# Residue replacements in an antibody Fv against a SUF Fe-S cluster assembly protein

The target, a SUF system Fe-S cluster assembly protein from Gammaproteobacteria: MSRLVEVVKSLLPGQGKRRAPSRDQLIEALRTVHDPEIPVNIYDLGLIYRLEVDDQGRVEIDMTLTAPACPVAGTLPHEVGRVIDAVPGVEDAVIHLVWSPPWSKERMSEEAQMKLGLL

The starting antibody Fv: VH: EVQLVQSGAEVKKPGESLKISCKGSGYTFTDYGIGWVRQMPGKGLEWMGVIYPGDSETRYSPSFQGQVTISADKSISTAYLQWSSLKASDTAMYYCARFSGRPGVFRYDNSLDVWGKGTTVTVSS VL: QSVLTQPPSASGTPGQRVTISCSGSSSNIGFDAVYWYQQLPGTAPKLFIYRNRKRPSGVPDRFSGSKSGTSASLAISGLRSEDEADYYCAAWDFSTENAVFGTGTKVTVL

This is the structural model for those sequences.
């Protein structure tokens, strides 16, 4: 066998377990998802109430919406699931849509509130 | 090992009632749904509906709403499919399967990952 | 109600590549992930592809799935006699809040 074959094998992904994603990787994925009404990503908008990941890559998210009667209530949480599932190391993602406590503008990050002229 | 064990074949007459069962083992029964799928002789798969035993929420396909009753007894990890009055057109294979989706929860996984072997129901005079 | 459309049959010789299409709508395939089930004659269906292209443990890597817009595809490369079966696509339909199956495709190995 040539040394080239051994070099190619060393470049292949390992056969062991992939590392679980970091919280920062999950947060960055959430920042790619935007509210259809407010020009702010859902993480900085304060829609994510709980974000947990275990050492096996199982992710649990509690999230809300800015309005409970939104016709897109099923689409936004599903998009969250899709983007989280795409993060390397995620084995499973479960998104809970919760309504308590109700969302308010004070839940936005300070930077988002300043961007929208609320401070 | 995750398994769904279905009750045995049934031969019935029109007008009779029937309740068939699907017992889950090897997993936490209340963490998943149990979906029911009909397959008429020589035909494709038809979604009938799902029960989520954890909160007893049941959801029916429009074609089956009012035609069957889906239920569960979580204390014995068993789901049921029931008819109050069978018709000859109910002759089919009935599968139960573990459903990954959950009410009030969004997963990017709505698969039927484990299937029972099916219960053959024959309705004839 | 809603159904995903598949060709009724597909065929190939051993070693060939066979592709099965699955056509849906914006409320199902265009919204959610696609799943594929293999049903061997006289047996229960078995999950072969989930979340568009992932394979459960034990499913050969010659099975692959893809999705574009409101359509999906299952490809079988290196066709073998044991692949002769019915194949069903499936998706969640948010407009009915129920699963929907494809019409099924019988794959024949010539």
């Amino acid at each position: 066998m040539s040394r080239l074959v051994e070099v190619v094998k060393s470049l292949l992904p390992g056969q062991g377990k992939r590392r679980a994603p970091s919280r920062d990787q999950l947060i960055e994925a959430l920042r790619t998802v935007h509210d259809p009404e407010i020009p702010v990503n859902i993480y900085d908008l304060g829609l994510i109430y709980r974000l947990e990941v275990d050492d096996q890559g199982r992710v649990e998210i509690d999230m809300t919406l800015t309005a409970p009667a939104c016709p897109v209530a099923g689409t936004l949480p599903h998009e969250v699931g899709r983007v989280i599932d795409a993060v390397p190391g995620v084995e499973d993602a479960v998104i809970h849509l919760v309504w308590s406590p109700p969302w308010s503008k004070e839940r936005m990050s300070e930077e988002a509130q300043m961007k929208l002229g609320l401070l | 090992e995750v398994q769904l064990v279905q009750s045995g074949a049934e031969v019935k007459k029109p007008g009779e009632s029937l309740k068939i069962s699907c017992k889950g083992s090897g997993y936490t029964f209340t963490d998943y749904g149990i979906g029911w799928v009909r397959q008429m002789p020589g035909k494709g798969l038809e979604w009938m509906g799902v029960i989520y035993p954890g909160d007893s929420e049941t959801r029916y396909s429009p074609s089956f709403q009012g035609q069957v009753t889906i239920s569960a007894d979580k204390s014995i990890s068993t789901a049921y499919l029931q008819w109050s009055s069978l018709k000859a057109s109910d002759t089919a294979m009935y599968y139960c399967a573990r459903f990954s989706g959950r009410p009030g929860v969004f997963r990017y996984d709505n698969s039927l990952d484990v299937w029972g072997k099916g219960t053959t129901v024959t309705v004839s005079s | 109600q809603s159904v995903l459309t598949q060709p009724p049959s597909a065929s190939g010789t051993p070693g060939q590549r066979v592709t099965i299409s699955c056509s849906g709508s914006s409320s199902n395939i265009g919204f959610d992930a696609v799943y594929w089930y293999q049903q061997l004659p006289g047996t229960a269906p078995k999950l072969f592809i989930y979340r568009n292209r992932k394979r459960p443990s034990g499913v050969p890597d010659r099975f692959s799935g893809s999705k574009s817009g409101t359509s999906a595809s299952l490809a079988i490369s290196g066709l073998r006699s044991e692949d002769e079966a019915d194949y069903y696509c499936a998706a969640w339909d948010f407009s009915t809040e129920n699963a929907v199956f494809g019409t099924g495709t019988k794959v024949t190995v010539l």

The site comprised a target helix spanning Pro77 to Asp85, a strand from Asp92 to Leu97, and neighboring loops. At the start, the antibody's CDR-H3 lay against both helix and strand, while CDR-L1 and CDR-L2 met the helix. Antibody residues are marked heavy or light, and unmarked residues belong to the target. Numbering runs sequentially along each chain.

All structures and binding outcomes here were predicted from models of the interface, and none was measured. Each design was built from, and compared with, the best so far, called the incumbent.

## Heavy Arg107→Pro + light Arg51→Leu

Both arginines formed salt bridges, heavy Arg107 in CDR-H3 with Asp92 and light Arg51 in CDR-L2 with Asp85. The design ranked far worse and could not be placed reliably on the target. Lost charge pairing or proline's constraint on the loop may have been responsible, but the effects could not be separated.

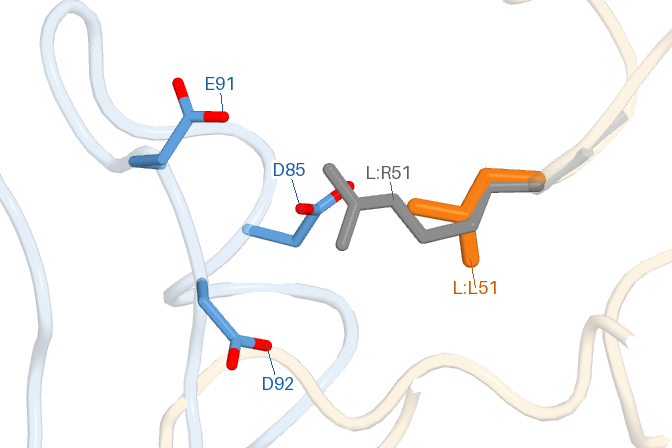
Light Arg51→Leu is laid onto the earlier pose near Asp85, Glu91 and Asp92, with the old side chain gray, the new one orange and target residues blue. Throughout, dashed lines are the polar contacts of just the one model drawn; only those that persist from model to model count as bonds in the text.

## Heavy Arg107→Leu

This time only the heavy-chain partner of Asp92 was replaced. Predicted affinity fell sharply, again without a dependable binding geometry. Because leucine lacks proline's backbone restriction, the result suggested that the arginine side chain itself mattered, probably through its charge.

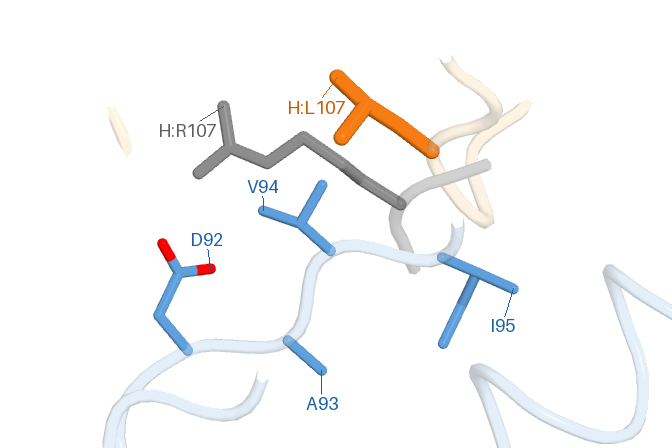
Heavy Arg107→Leu is shown beside the target strand from Asp92 to Ile95.

## Heavy Pro103→Ile + heavy Phe106→Tyr

In CDR-H3, heavy Pro103 had no consistent target contact. Heavy Phe106 rested against Gly74, Pro77, Ile95 and Leu97, and its backbone hydrogen-bonded to that of Ile95. The pair ranked better and became the incumbent.

Heavy Tyr106 kept the backbone bond and the Pro77 contact, heavy Ile103 found no lasting partner, and light Phe94 gained packing against Thr75. These contacts did not readily explain the gain, and neither replacement could take sole credit.

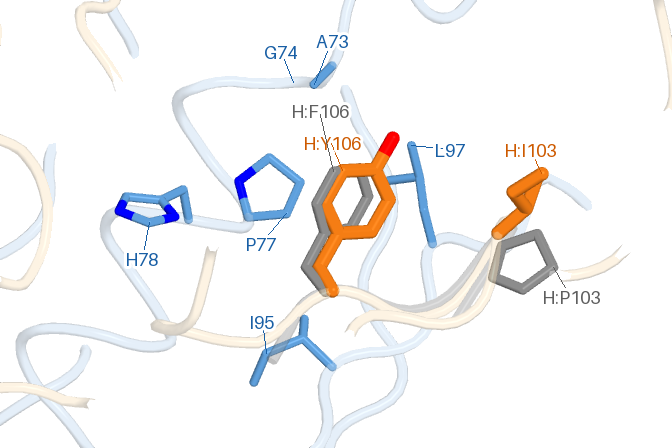
Heavy Pro103→Ile + heavy Phe106→Tyr appear with Gly74, Pro77, Ile95 and Leu97.

## Heavy Asp55→Tyr + heavy Phe99→Leu

Neither heavy Asp55 in CDR-H2 nor heavy Phe99 in CDR-H3 regularly touched the target. Predicted affinity rose, and both replacements were carried forward.

Heavy Tyr55 settled against Cys70 and Pro71. Nearby, heavy Tyr52 reached Val72, and heavy Glu57 reached Cys70 and Val72, while heavy Leu99 stayed out of contact. Bringing CDR-H2 onto this largely nonpolar loop plausibly helped, although the leucine could have contributed indirectly.

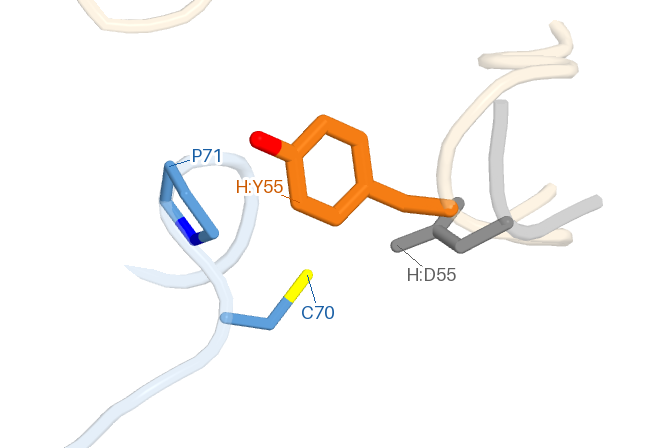
Heavy Asp55→Tyr is shown near Cys70 and Pro71, with the old binder laid onto the new pose.

## Light Arg51→Gly

In the incumbent, light Arg51 formed salt bridges with both Asp85 and Asp92. The glycine design ranked worse.

Glycine made no stable contact. Light Arg53 took up Asp85, and light Lys54 switched its salt bridge from Glu91 to Asp92. The neighboring positive charges apparently could not fully substitute for an arginine positioned between the two aspartates.

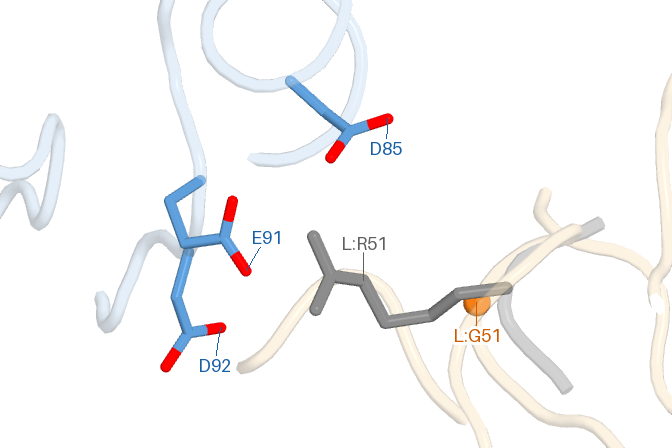
Light Arg51→Gly is drawn with Asp85, Glu91 and Asp92.

## Light Phe31→Tyr

Light Phe31 in CDR-L1 lay against Thr75, His78 and Glu79, with a backbone hydrogen bond to Arg82. Adding a hydroxyl raised predicted affinity, and this design became the incumbent.

Light Tyr31 both packed against Arg82 and hydrogen-bonded to it. Elsewhere, heavy Tyr55 gained Val72 and light Lys54 bonded to the Glu91 backbone, while light Phe94 lost Thr75. A ring with a polar tip probably suited this charged face of the helix better than a purely hydrophobic one.

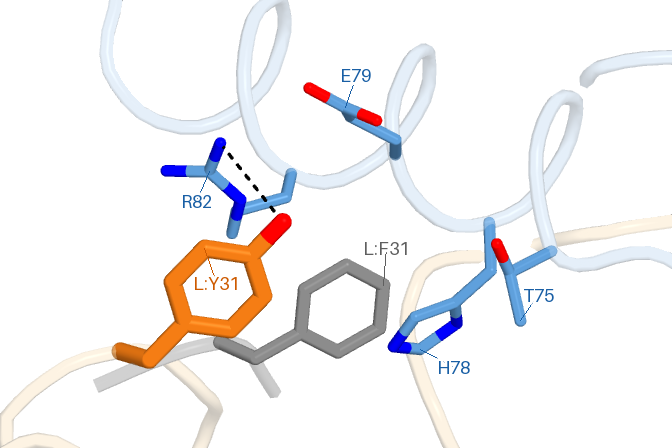
Light Phe31→Tyr appears among Thr75, His78, Glu79 and Arg82.

## Heavy Val105→Gly + heavy Tyr108→Phe

Within CDR-H3, heavy Val105 touched His96 on the strand, and heavy Tyr108 covered His78, Gly81, Arg82 and Asp85 on the helix. This design ranked far worse, and its placement was too uncertain to assign contacts. Glycine may have removed packing and loosened the loop, though the missing tyrosine hydroxyl could also have mattered.

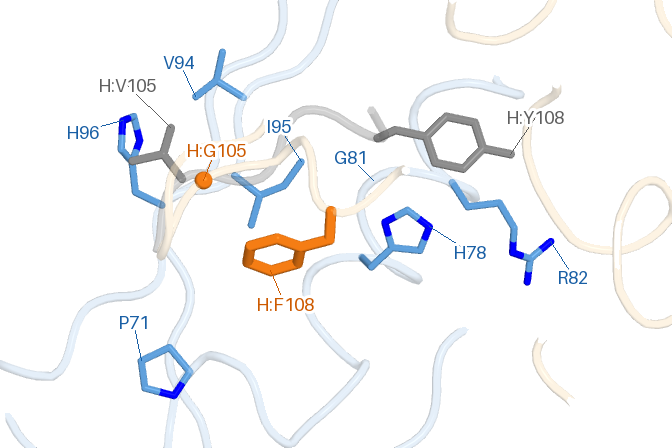
Heavy Val105→Gly + heavy Tyr108→Phe are laid onto the earlier pose near His78, Gly81, Arg82 and His96.

## Heavy Tyr52→Phe + heavy Tyr108→Phe

Hydroxyls were removed from heavy Tyr52, which contacted Val72, and heavy Tyr108, which lay along the helix. Predicted affinity fell.

Both rings kept their partners, but light Asp32 lost its packing against His78. One or both hydroxyls may have helped position the loops. That heavy Phe108 still sat on the helix here hinted that the glycine had contributed to the preceding design's larger fall.

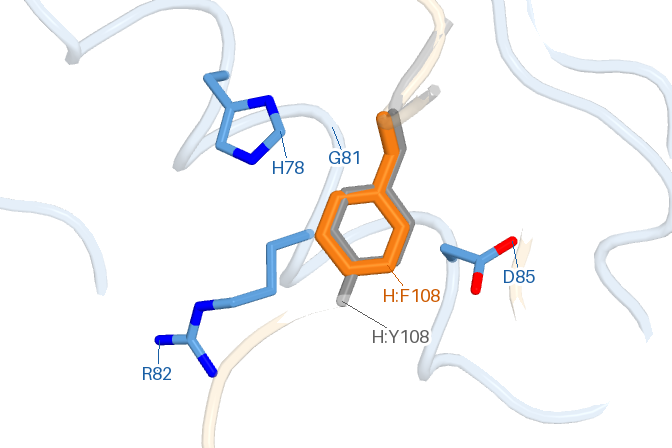
Heavy Tyr108→Phe is shown with His78, Gly81, Arg82 and Asp85.

## Heavy Tyr55→Asp

Heavy Tyr55, now touching Cys70, Pro71 and Val72, was returned to the starting aspartate. The reversal ranked far worse.

Aspartate made no persistent contact. Heavy Tyr52 and heavy Glu57 lost Val72, and heavy Ile103 lost a contact it had acquired with Pro71, although heavy Tyr106 gained packing against Ile95. Since heavy Leu99 remained, this design isolated the value of heavy Tyr55, whose ring seemed to hold its neighbors against the target loop.

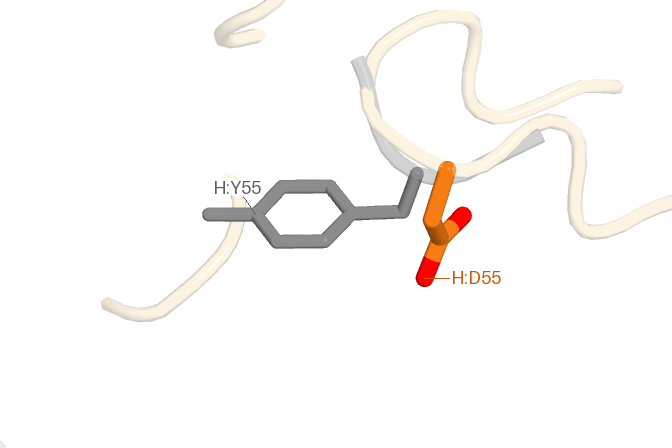
Heavy Tyr55→Asp is shown with the old binder laid onto the new pose and no target residue near enough to draw.

## Heavy Tyr55→His + light Tyr31→Glu

These replacements changed the heavy-chain tyrosine on the Cys70 to Val72 loop and the light-chain tyrosine at Arg82. Together they lowered predicted affinity.

Heavy His55 did not engage the loop, and light Glu31 exchanged the Arg82 contacts for a backbone hydrogen bond to His78. Heavy Glu57 and heavy Ile103 lost Val72, and light Asp32 stopped packing against His78. Smaller, more polar side chains probably replaced the tyrosines poorly, though the share due to each was unclear.

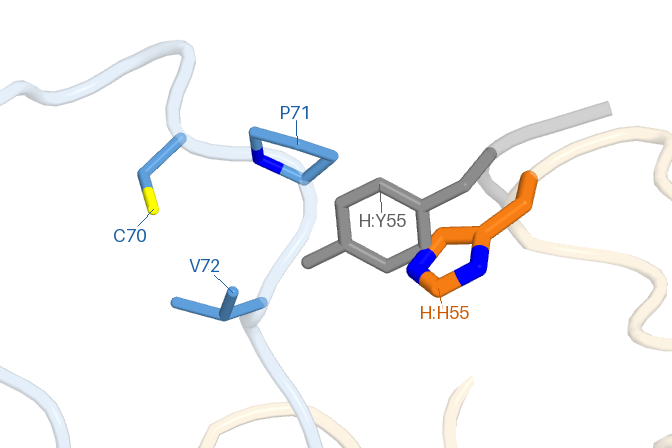
Heavy Tyr55→His appears beside Cys70, Pro71 and Val72.

## Heavy Asn110→Ser + light Tyr31→His

Heavy Asn110 in CDR-H3 only grazed His78, whereas light Tyr31 engaged Arg82. The result was a large fall in predicted affinity.

Heavy Ser110 remained marginal. Light His31 still leaned on Arg82 but hydrogen-bonded to Glu79 instead, and light Asp32 lost its His78 packing. The missing Arg82 bond may have mattered, but these modest shifts did not fully explain so large a drop.

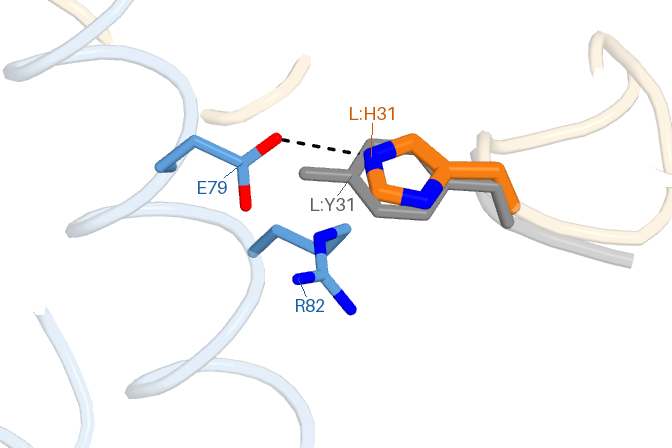
Light Tyr31→His is drawn with Glu79 and Arg82.

## Heavy Tyr106→Trp + heavy Asn110→Tyr

By this stage heavy Tyr106 hydrogen-bonded to the Pro71 backbone, packed against Pro77 and Leu97, and retained its backbone bond with Ile95. Heavy Asn110 just brushed His78. With both enlarged, the design ranked far worse.

Heavy Trp106 added packing against Pro71, Gly74 and His78, and heavy Tyr110 also pressed against His78. However, the Pro71 hydrogen bond disappeared, as did light Tyr31's bond to Arg82 and light Asp32's packing against His78. The added bulk may have disturbed more valuable interactions than it created.

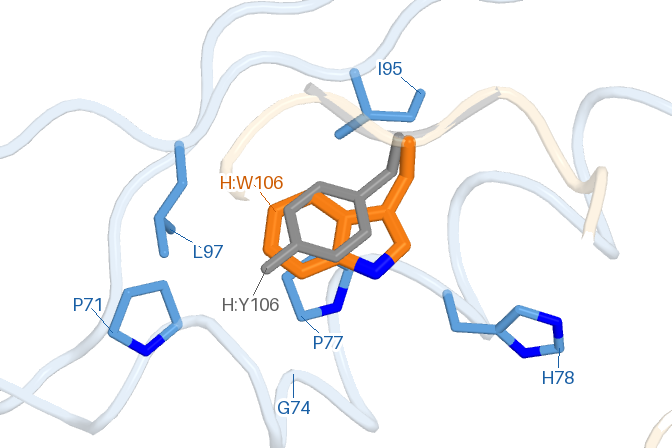
Heavy Tyr106→Trp is shown among Pro71, Gly74, Pro77, His78, Ile95 and Leu97.

## Heavy Tyr106→Leu

A smaller aliphatic side chain replaced the tyrosine between Pro71, Pro77 and Leu97. Predicted affinity fell steeply.

Heavy Leu106 touched Pro77 and His78 and kept the Ile95 backbone bond, but its side chain could not hydrogen-bond to Pro71. Heavy Tyr55 lost Val72, and light Tyr31 moved its hydrogen bond from Arg82 to Glu79. Hydrophobicity alone appeared insufficient here.

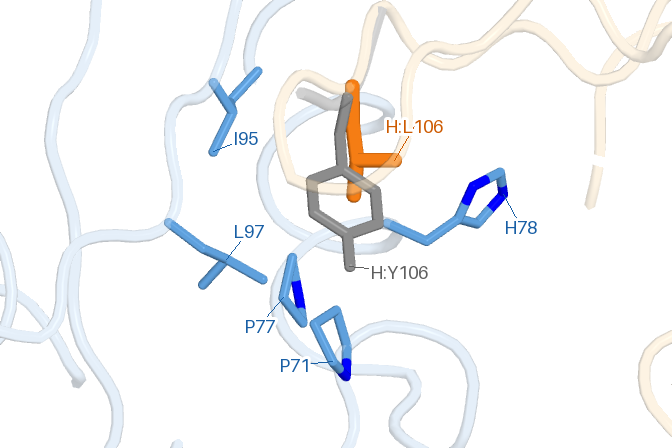
Heavy Tyr106→Leu appears with Pro71, Pro77, His78, Ile95 and Leu97.

## Heavy Tyr106→Trp

The tyrosine bonded to Pro71 was next changed to tryptophan with heavy Asn110 left in place. This design also ranked far worse.

Heavy Trp106 contacted Pro71, Pro77, His78 and Leu97 and preserved the Ile95 bond. The hydrogen bonds to Pro71 and from light Tyr31 to Arg82 were again absent. With both larger and smaller replacements faring poorly, tyrosine's shape and hydroxyl placement were its likely advantages.

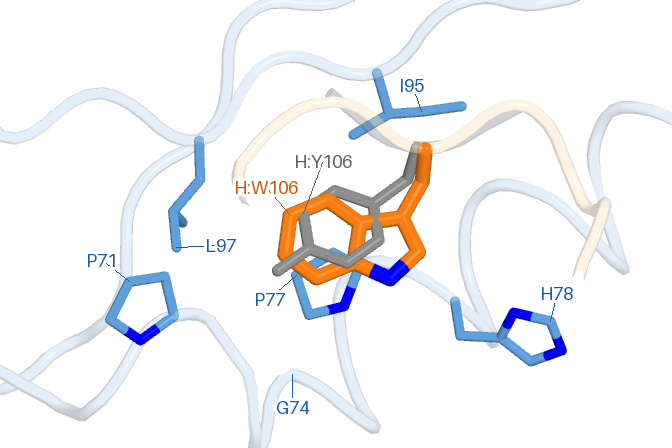
Heavy Tyr106→Trp is drawn beside Pro71, Pro77, His78 and Leu97.

## Light Asp32→Pro

Light Asp32 in CDR-L1 packed against His78 and hydrogen-bonded to it. With proline there, predicted affinity fell a long way.

Light Pro32 had no regular partner. Light Tyr31 lost its Arg82 hydrogen bond and light Lys54 its bond to the Glu91 backbone, while heavy Tyr106 picked up His78. Proline removed a polar side chain and may also have reshaped the loop.

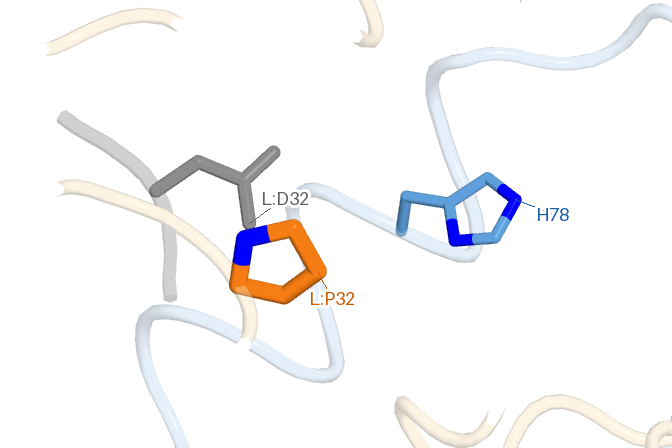
Light Asp32→Pro is shown next to His78.

## The final design

The best design overall was the incumbent established by light Phe31→Tyr. It carried heavy Asp55→Tyr + heavy Phe99→Leu + heavy Pro103→Ile + heavy Phe106→Tyr + light Phe31→Tyr. It ranked far better than the start, and its interface was predicted with confidence.

Its sequence: VH: EVQLVQSGAEVKKPGESLKISCKGSGYTFTDYGIGWVRQMPGKGLEWMGVIYPGYSETRYSPSFQGQVTISADKSISTAYLQWSSLKASDTAMYYCARLSGRIGVYRYDNSLDVWGKGTTVTVSS VL: QSVLTQPPSASGTPGQRVTISCSGSSSNIGYDAVYWYQQLPGTAPKLFIYRNRKRPSGVPDRFSGSKSGTSASLAISGLRSEDEADYYCAAWDFSTENAVFGTGTKVTVL

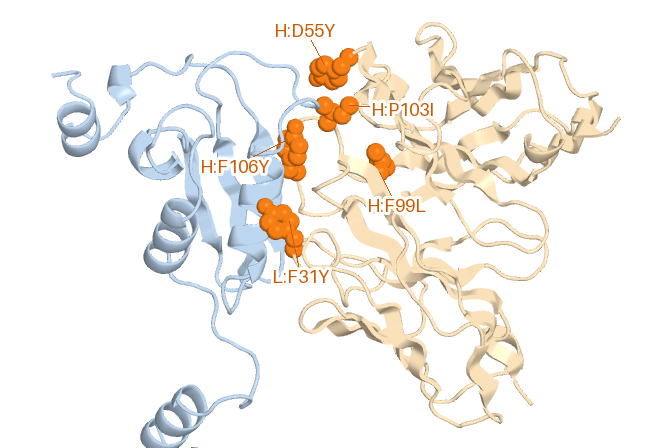
The whole final complex is shown with the target pale blue, the binder pale orange and side chains that differ from the start as orange spheres.

## What this target wants from a binder

Along the strand, the predictions favored a CDR-H3 that paired backbone to backbone, heavy Gly104 with Leu97 and heavy Tyr106 with Ile95, while heavy Val105 rested on His96. Tyrosine suited heavy position 106, where it combined nonpolar packing with a hydrogen bond to Pro71. The acidic patch of Asp85, Glu91 and Asp92 favored positive partners, especially heavy Arg107 and light Arg51, supported by light Lys54.

On the Cys70 to Val72 loop, the preferred residue was tyrosine at heavy position 55, flanked by heavy Tyr52, heavy Glu57 and heavy Ile103. On the helix, the models favored heavy Tyr108 for packing, light Tyr31 at Arg82 and light Asp32 at His78.

The predictions argued against removing either arginine, putting aspartate at heavy position 55 or proline at light position 32, and exchanging heavy Tyr106 for leucine or tryptophan. Glycine at heavy position 105 and the other tyrosine replacements were disfavored only in pairs, so those warnings were less certain. Extra packing did not raise predicted affinity when it came at the expense of the hydrogen bonds to Pro71 and Arg82.